Interviewer: The target is RelE, the mRNA-degrading endonuclease of a RelBE toxin-antitoxin system from Pseudonocardiaceae: MTKLNHDASPSAYGVRMSEQAEKGLKQLRPERLADTAMSFIWNDLPSDPTEYGDYGRKLHGALTGKYSAKRKKFRIVYRITSNPDMIEILEIHPR

The starting nanobody, numbered sequentially along its chain, is: DVQLVESGGGLVQPGGSLRLSCAASESIFSKYLMAWYRQGPGEQRELVAVIAPRGGQFYADSVKGRFTISRDNAKNMVYLLMSNLRPEDTAVYYCNRGRYGPWGQGTQVTVSS

This is the structural model for those sequences.
């Protein structure tokens, strides 16, 4: 069995994006930040999008059922569903 | 049951261009991020490009500026336009909507004089 030292293998979660999230992505500045956000959403978050992973945090109150992940210059709000395992990106905002 | 079928590969000379297609059996990808991957001889499969449902794009550094991912949601198609091809772009190319679902057979791209 070959050990992969730096392979960020895609997780089991597929990714959907709402129209609002895509609008937020397009509005990130500088444009390189949108690349960073896409890379995070595709490569990193799906490995474990729950509160037990490296990135996600459960939201409460009016936002119960949703998650947030904060990065240096942006944050996202998303929900997680199962059968099949999916992440729906709901909002993307600058920080 | 979703099927993704890659096509458009072939033999091209260095500096040439090629357009790959990924056809879906249903419009499931109208809301999904879609990606192209490739696997060269003796290499691990690597991410090439990602496209969001409404056009936001991400590229691996090795192809940025040379490859363009696009989609046509009305036709359930994702494309990869490859320009200024190099021998190191030789690989089987695959499309996928993430880790969910199996890899298809892919389409072979060979860049050689």
């Amino acid at each position: 069995m070959t050990k992969l030292n730096h392979d960020a293998s895609p997780s089991a979660y597929g990714v959907r994006m709402s129209e609002q999230a895509e609008k937020g992505l397009k509005q990130l500045r500088p444009e390189r930040l949108a690349d960073t956000a896409m890379s995070f959403i595709w490569n990193d978050l799906p490995s474990d999008p729950t509160e037990y992973g490296d990135y996600g945090r459960k939201l409460h109150g009016a936002l119960t059922g949703k998650y947030s992940a904060k990065r240096k210059k942006f944050r996202i709000v998303y929900r997680i569903t199962s059968n099949p395992d999916m992440i729906e990106i709901l909002e993307i905002h600058p920080r | 049951d979703v099927q993704l079928v890659e096509s458009g590969g072939g033999l091209v000379q260095p500096g040439g261009s090629l357009r790959l297609s990924c056809a879906a059996s249903e419009s499931i990808f109208s809301k999904y991020l879609m990606a192209w991957y490739r696997q060269g001889p003796g290499e691990q499969r690597e991410l090439v490009a990602v496209i969001a449902p409404r056009g936001g794009q991400f590229y691996a550094d090795s192809v940025k500026g040379r490859f363009t991912i696009s989609r046509d949601n009305a036709k359930n198609m994702v494309y990869l336009l490859m320009s200024n091809l190099r021998p190191e772009d030789t690989a089987v190319y695959y499309c996928n909507r993430g880790r969910y679902g199996p890899w298809g057979q892919g389409t072979q791209v060979t860049v050689s004089s």

Designer: Every structure and outcome here is a computed prediction, with no experiment behind it.

Interviewer: What happens in the first round, with L33D+R97L+Y100R?

Designer: L33, in CDR1, rests against the target's V15, M17 and W42 and forms a backbone hydrogen bond with V15. In CDR3, R97 grazes target G14 and W42, and Y100 grazes A12. Predicted affinity falls, so the starting design stays as the reference, the best so far. No reliable pose emerges. Putting a charge into a hydrophobic contact may be costly, but the three changes can't be separated.

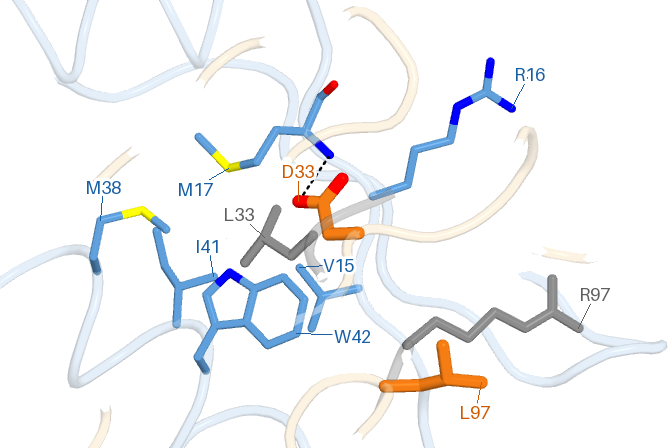
L33D and R97L near target V15, M17 and W42, with old side chains gray, new ones orange and target residues blue. These views use one predicted model apiece and draw its polar contacts as dashes; the text follows the consensus of the predictions, so the two can differ.

Interviewer: And L33N+P53I+R54G?

Designer: Besides L33, this replaces two CDR2 residues: P53, against target M17 and E22, and R54, which touches E19 and makes a salt bridge with E22. Predicted affinity falls sharply, and the binding mode is uncertain. Glycine cannot make that salt bridge, which may be part of the cost.

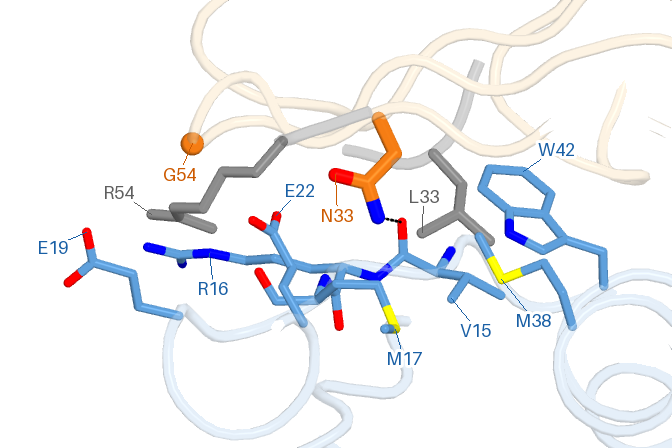
L33N and R54G beside target M17, E19, E22 and W42.

Interviewer: What about K31Y+V50I+R99W?

Designer: K31 bonds to target M17 through the backbone and sits near the similarly charged R16. V50 lies on target M38 and W42, and R99 on S11 and A12. The result is a fall in predicted affinity. With no trustworthy pose, the contacts can't say why.

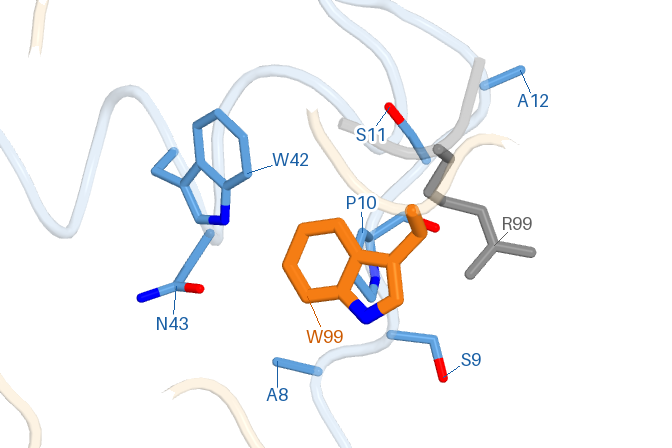
R99W overlaid on the earlier pose, near target S11, A12 and N43.

Interviewer: How does K31L+L33F+R99K fare?

Designer: It revisits K31 by target R16, L33 on V15, M17 and W42, and R99 by S11 and A12. Predicted affinity drops a long way, again without a dependable pose. Phenylalanine may be too bulky at 33, though it isn't tested alone here.

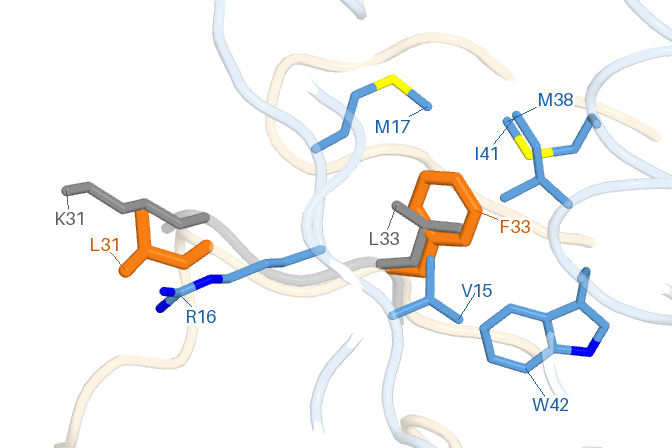
L33F and K31L with target V15, R16, M17 and W42.

Interviewer: What does L33D+P53R+G56L do?

Designer: L33 and P53 both touch target M17, while G56 only skims E22 and M38. Predicted affinity rises greatly, and this becomes the reference. The pose shifts: D33 hydrogen-bonds to the target's M17 backbone and still touches W42, and L56 meets E22. The binder's framework residues Y37 and L47 make hydrogen bonds to target W42 and N43. These gains seem to outweigh placing D33 near the target's negative E22 and R53 near its positive R16. L33D was also in the first round, so its effect probably depends on its companions.

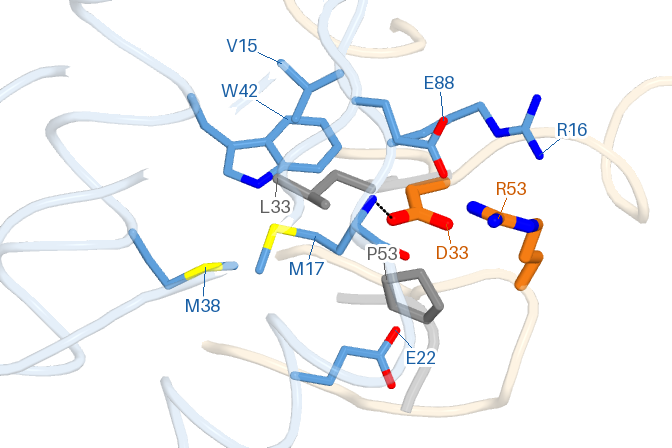
L33D and P53R among target R16, M17, E22 and W42.

Interviewer: And M34F by itself?

Designer: M34, in CDR1, has only glancing contact with target W42. Predicted affinity rises, and the change is kept. F34 is just as remote, so the effect is probably indirect, perhaps through seating the loop differently. Binder Y32 now touches target G14, while D33 gains a backbone bond with V15 and no longer sits close to E22.

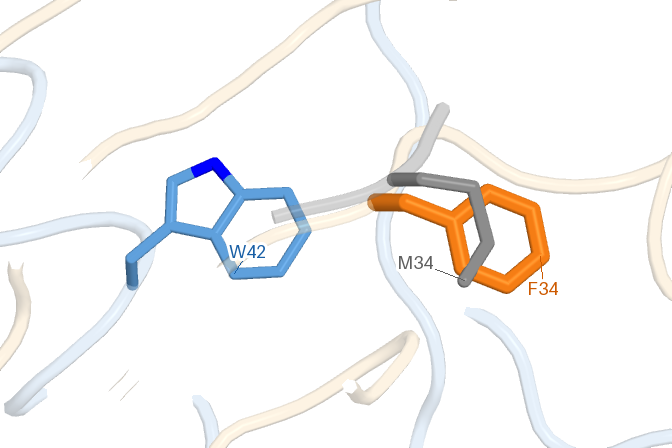
M34F and the target's W42.

Interviewer: What comes of A52L+R97L+Y100R?

Designer: A52 hardly reaches target E22. In this pose, R97 touches target G14 and pairs with the V15 backbone, while Y100 lies on P46 and S47. Up goes predicted affinity, and all three changes enter the reference. L52 reaches target M17 and E22, plausibly filling space that alanine left. L97 keeps the V15 bond, and R100 bonds to the Y13 backbone and touches P84. Binder R54 gains a salt bridge with target E22, and R99 a backbone bond with Y13. The credit belongs to the set, which includes two changes that fared poorly in the first round's combination.

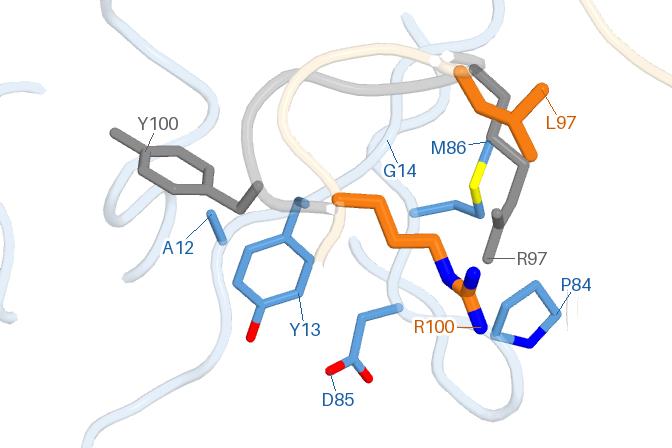
Y100R and R97L near target Y13, G14 and P84, with the two designs superimposed.

Interviewer: How about D33N+L52K+R100M?

Designer: D33 touches target R16 and W42 and bonds to the M17 backbone. L52 covers target M17 and E22, and R100 meets Y13 and P84. Predicted affinity falls steeply, leaving no clear pose. Losing the charge at 33 or adding one against target M17 could each contribute.

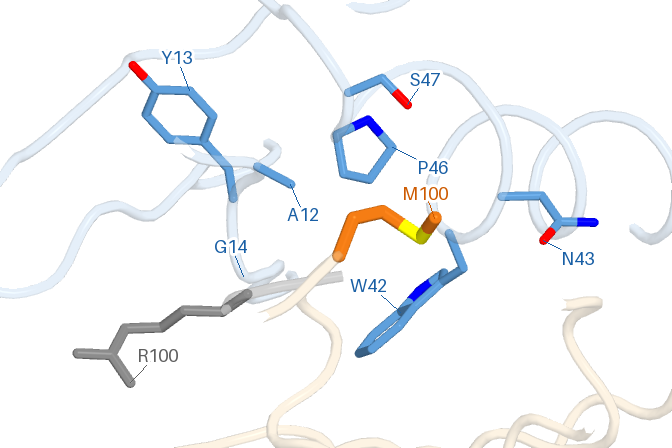
R100M overlaid on the earlier pose, near target A12, Y13 and P46.

Interviewer: R53D reverses a charge. What follows?

Designer: R53 lies against target R16, despite their like charges, and hydrogen-bonds to the M17 backbone. Predicted affinity falls. D53 does form a salt bridge with R16, but gives up the packing and the backbone bond. Arginine's reach and hydrogen bonding appear to be worth more here than matching opposite charges.

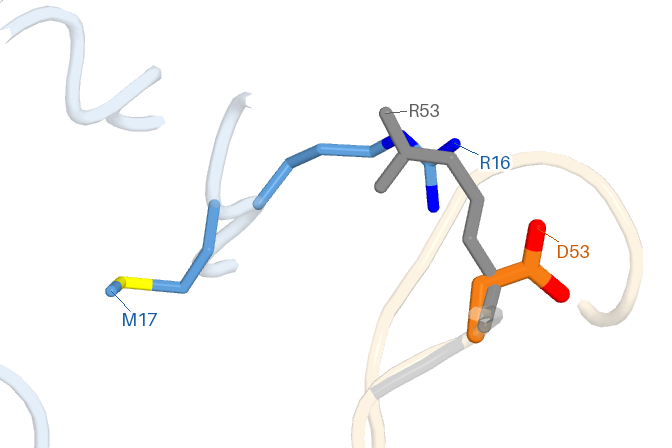
R53D beside target R16 and M17.

Interviewer: And R53F+R54M+F58L?

Designer: R53 has those same contacts. R54 bonds to the backbone of target M17 and S18, touches E19 and pairs with E22, while F58 lies on D35 and M38. There is a large fall in predicted affinity. F53 finds no stable partner, M54 touches E19 and E22 without the polar bonds, and L58 keeps only M38. Binder L97 and R99 also lose backbone bonds to the target. Hydrophobic side chains seem poor substitutes for the arginines, though the change at 58 may share the blame.

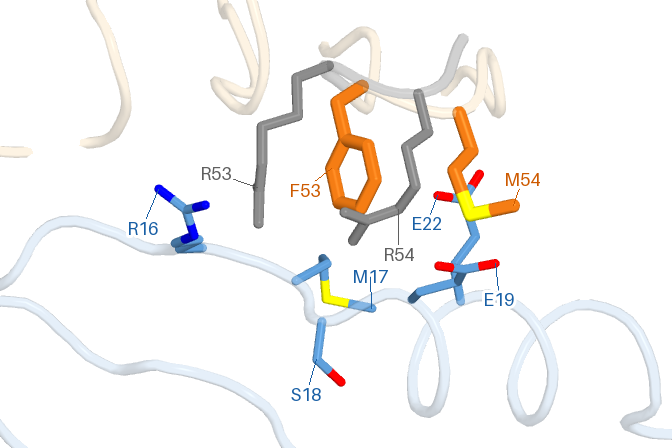
R54M and R53F along target R16, M17, S18, E19 and E22.

Interviewer: What happens with L52V+L56H+R100E?

Designer: L52 contacts target M17 and E22, L56 brushes E22, L25 and K26, and R100 holds Y13 and P84. Predicted affinity falls heavily. The shorter V52 reaches only M17, H56 stays marginal, and E100 moves to target S11 and S47. Binder R99 loses its Y13 bond too, so both thinner CDR2 packing and a displaced CDR3 may be responsible.

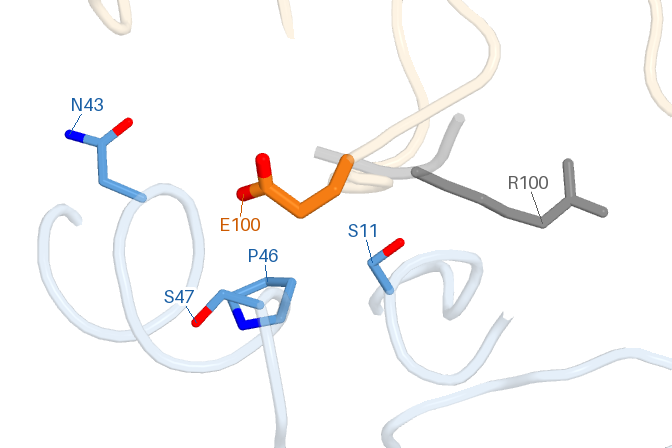
R100E near target S11, P46 and S47, with the two designs superimposed.

Interviewer: What about R99I alone?

Designer: R99 hydrogen-bonds to target N43 and the Y13 backbone, and rests on N43 and P46. Predicted affinity declines. I99 touches target A12, P46 and S47 but makes neither bond, and binder R100 loses P84. A long polar side chain probably helps anchor this loop.

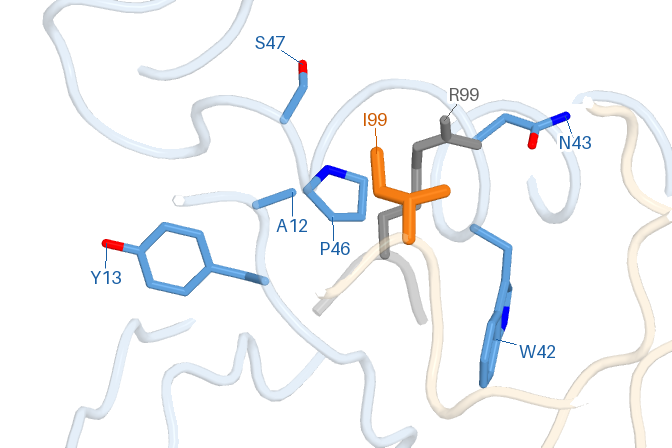
R99I among target A12, Y13, N43, P46 and S47.

Interviewer: And L56M?

Designer: L56 makes only light contact with E22, L25 and K26 on a target helix. Predicted affinity is about unchanged, and the reference keeps leucine. M56 lies more closely against all three, but added contact at this edge seems to buy little.

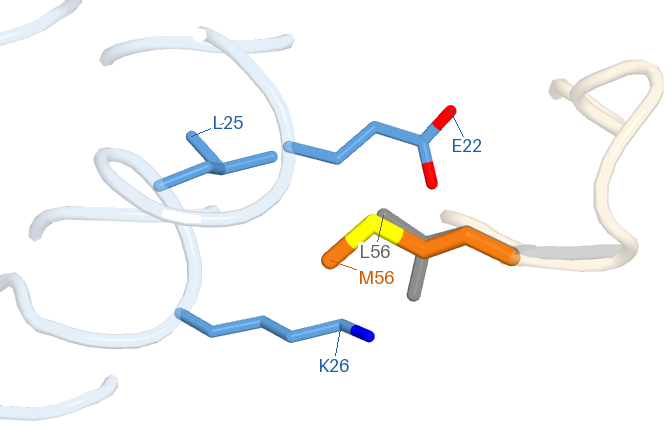
L56M next to target E22, L25 and K26.

Interviewer: What does K31Q do?

Designer: K31 has a hydrogen bond to target R16 that involves the backbone. Predicted affinity holds roughly steady, and lysine stays. Q31 scarcely contacts R16, which suggests that neither that bond nor the lysine's charge is decisive.

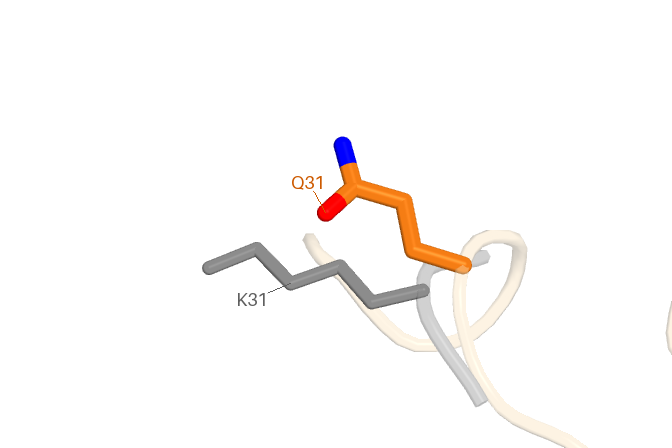
K31Q, with no target residue close enough to be drawn.

Interviewer: How does D33F fare?

Designer: D33 sits against target R16 and W42 and bonds to the M17 backbone. Predicted affinity plunges, and no convincing pose remains. This single change shows how sensitive the position is. The ring cannot replace aspartate's side-chain hydrogen bonding and probably crowds the site.

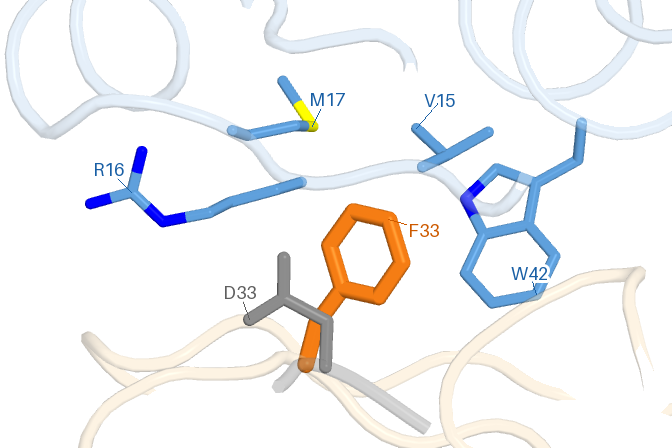
D33F among target V15, R16, M17 and W42.

Interviewer: And R54G+G98S+R100G?

Designer: R54 grips the target from M17 to E22, G98 skims Y13, G14, V15 and W42, and R100 meets Y13 and P84. The fall in predicted affinity is large. G54 has no lasting contact and G100 only faint ones. S98 bonds to the target's Y13 backbone and touches P46, but binder L97 and R99 lose their backbone bonds. That one new bond apparently can't offset so many losses.

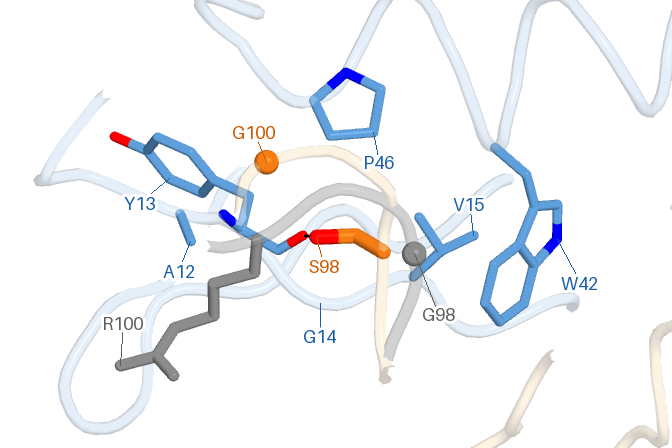
R100G and G98S near target A12, Y13 and P46, with the two designs superimposed.

Interviewer: What about R53L+F58D+G98T?

Designer: R53 contacts target R16 and M17, F58 covers D35 and M38, and G98 lies lightly along Y13 to V15. Predicted affinity falls markedly, with no settled pose. An aspartate at 58 could repel target D35, but that is an inference, and the other changes may matter as much.

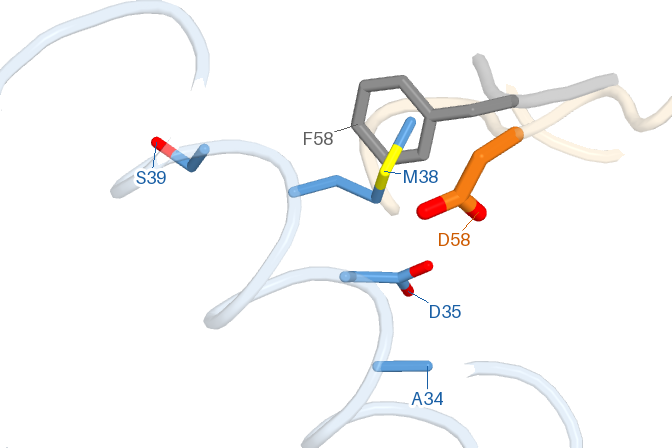
F58D near target D35, M38 and S39.

Interviewer: Which design is best overall?

Designer: The one carrying L33D+M34F+A52L+P53R+G56L+R97L+Y100R. Its predicted affinity is far above the start's, and its interface is modelled with confidence: DVQLVESGGGLVQPGGSLRLSCAASESIFSKYDFAWYRQGPGEQRELVAVILRRGLQFYADSVKGRFTISRDNAKNMVYLLMSNLRPEDTAVYYCNLGRRGPWGQGTQVTVSS

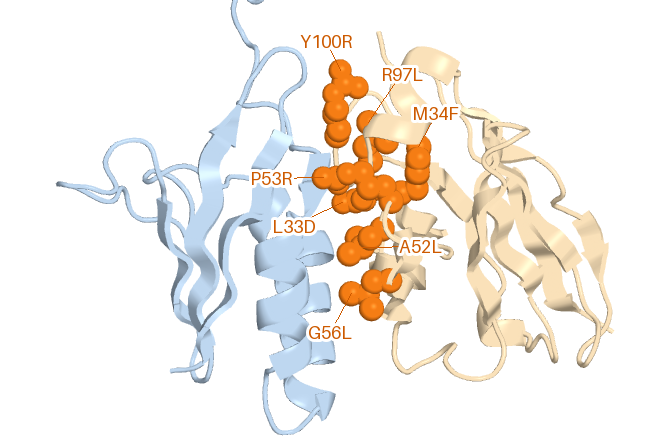
The whole final complex, with the target pale blue, the binder pale orange and side chains that differ from the start as orange spheres.

Interviewer: So what does this target want from a binder?

Designer: The predictions favor hydrogen bonds along the target's backbone from Y13 to S18, supplied by binder D33, R53, R54, L97, R99 and R100. Beside these, they favor a mostly hydrophobic cover over target M17, M38 and W42, from binder A35, L47, V50, L52 and F58. Binder R54 and K64 add salt bridges to target E22 and D35.

Single changes support aspartate over phenylalanine at 33, phenylalanine over methionine at 34, and arginine at 53 and 99. The case for L52, R54, F58, G98 and R100 rests on combined changes and is less certain. Positions 31 and 56 tolerate the modest swaps tried alone.

The predictions argue against bulk at 33, against trading the interface arginines for hydrophobic residues or glycine, and against adding a salt bridge at the expense of packing and backbone bonds. They also caution against discarding a change because of one poor combination.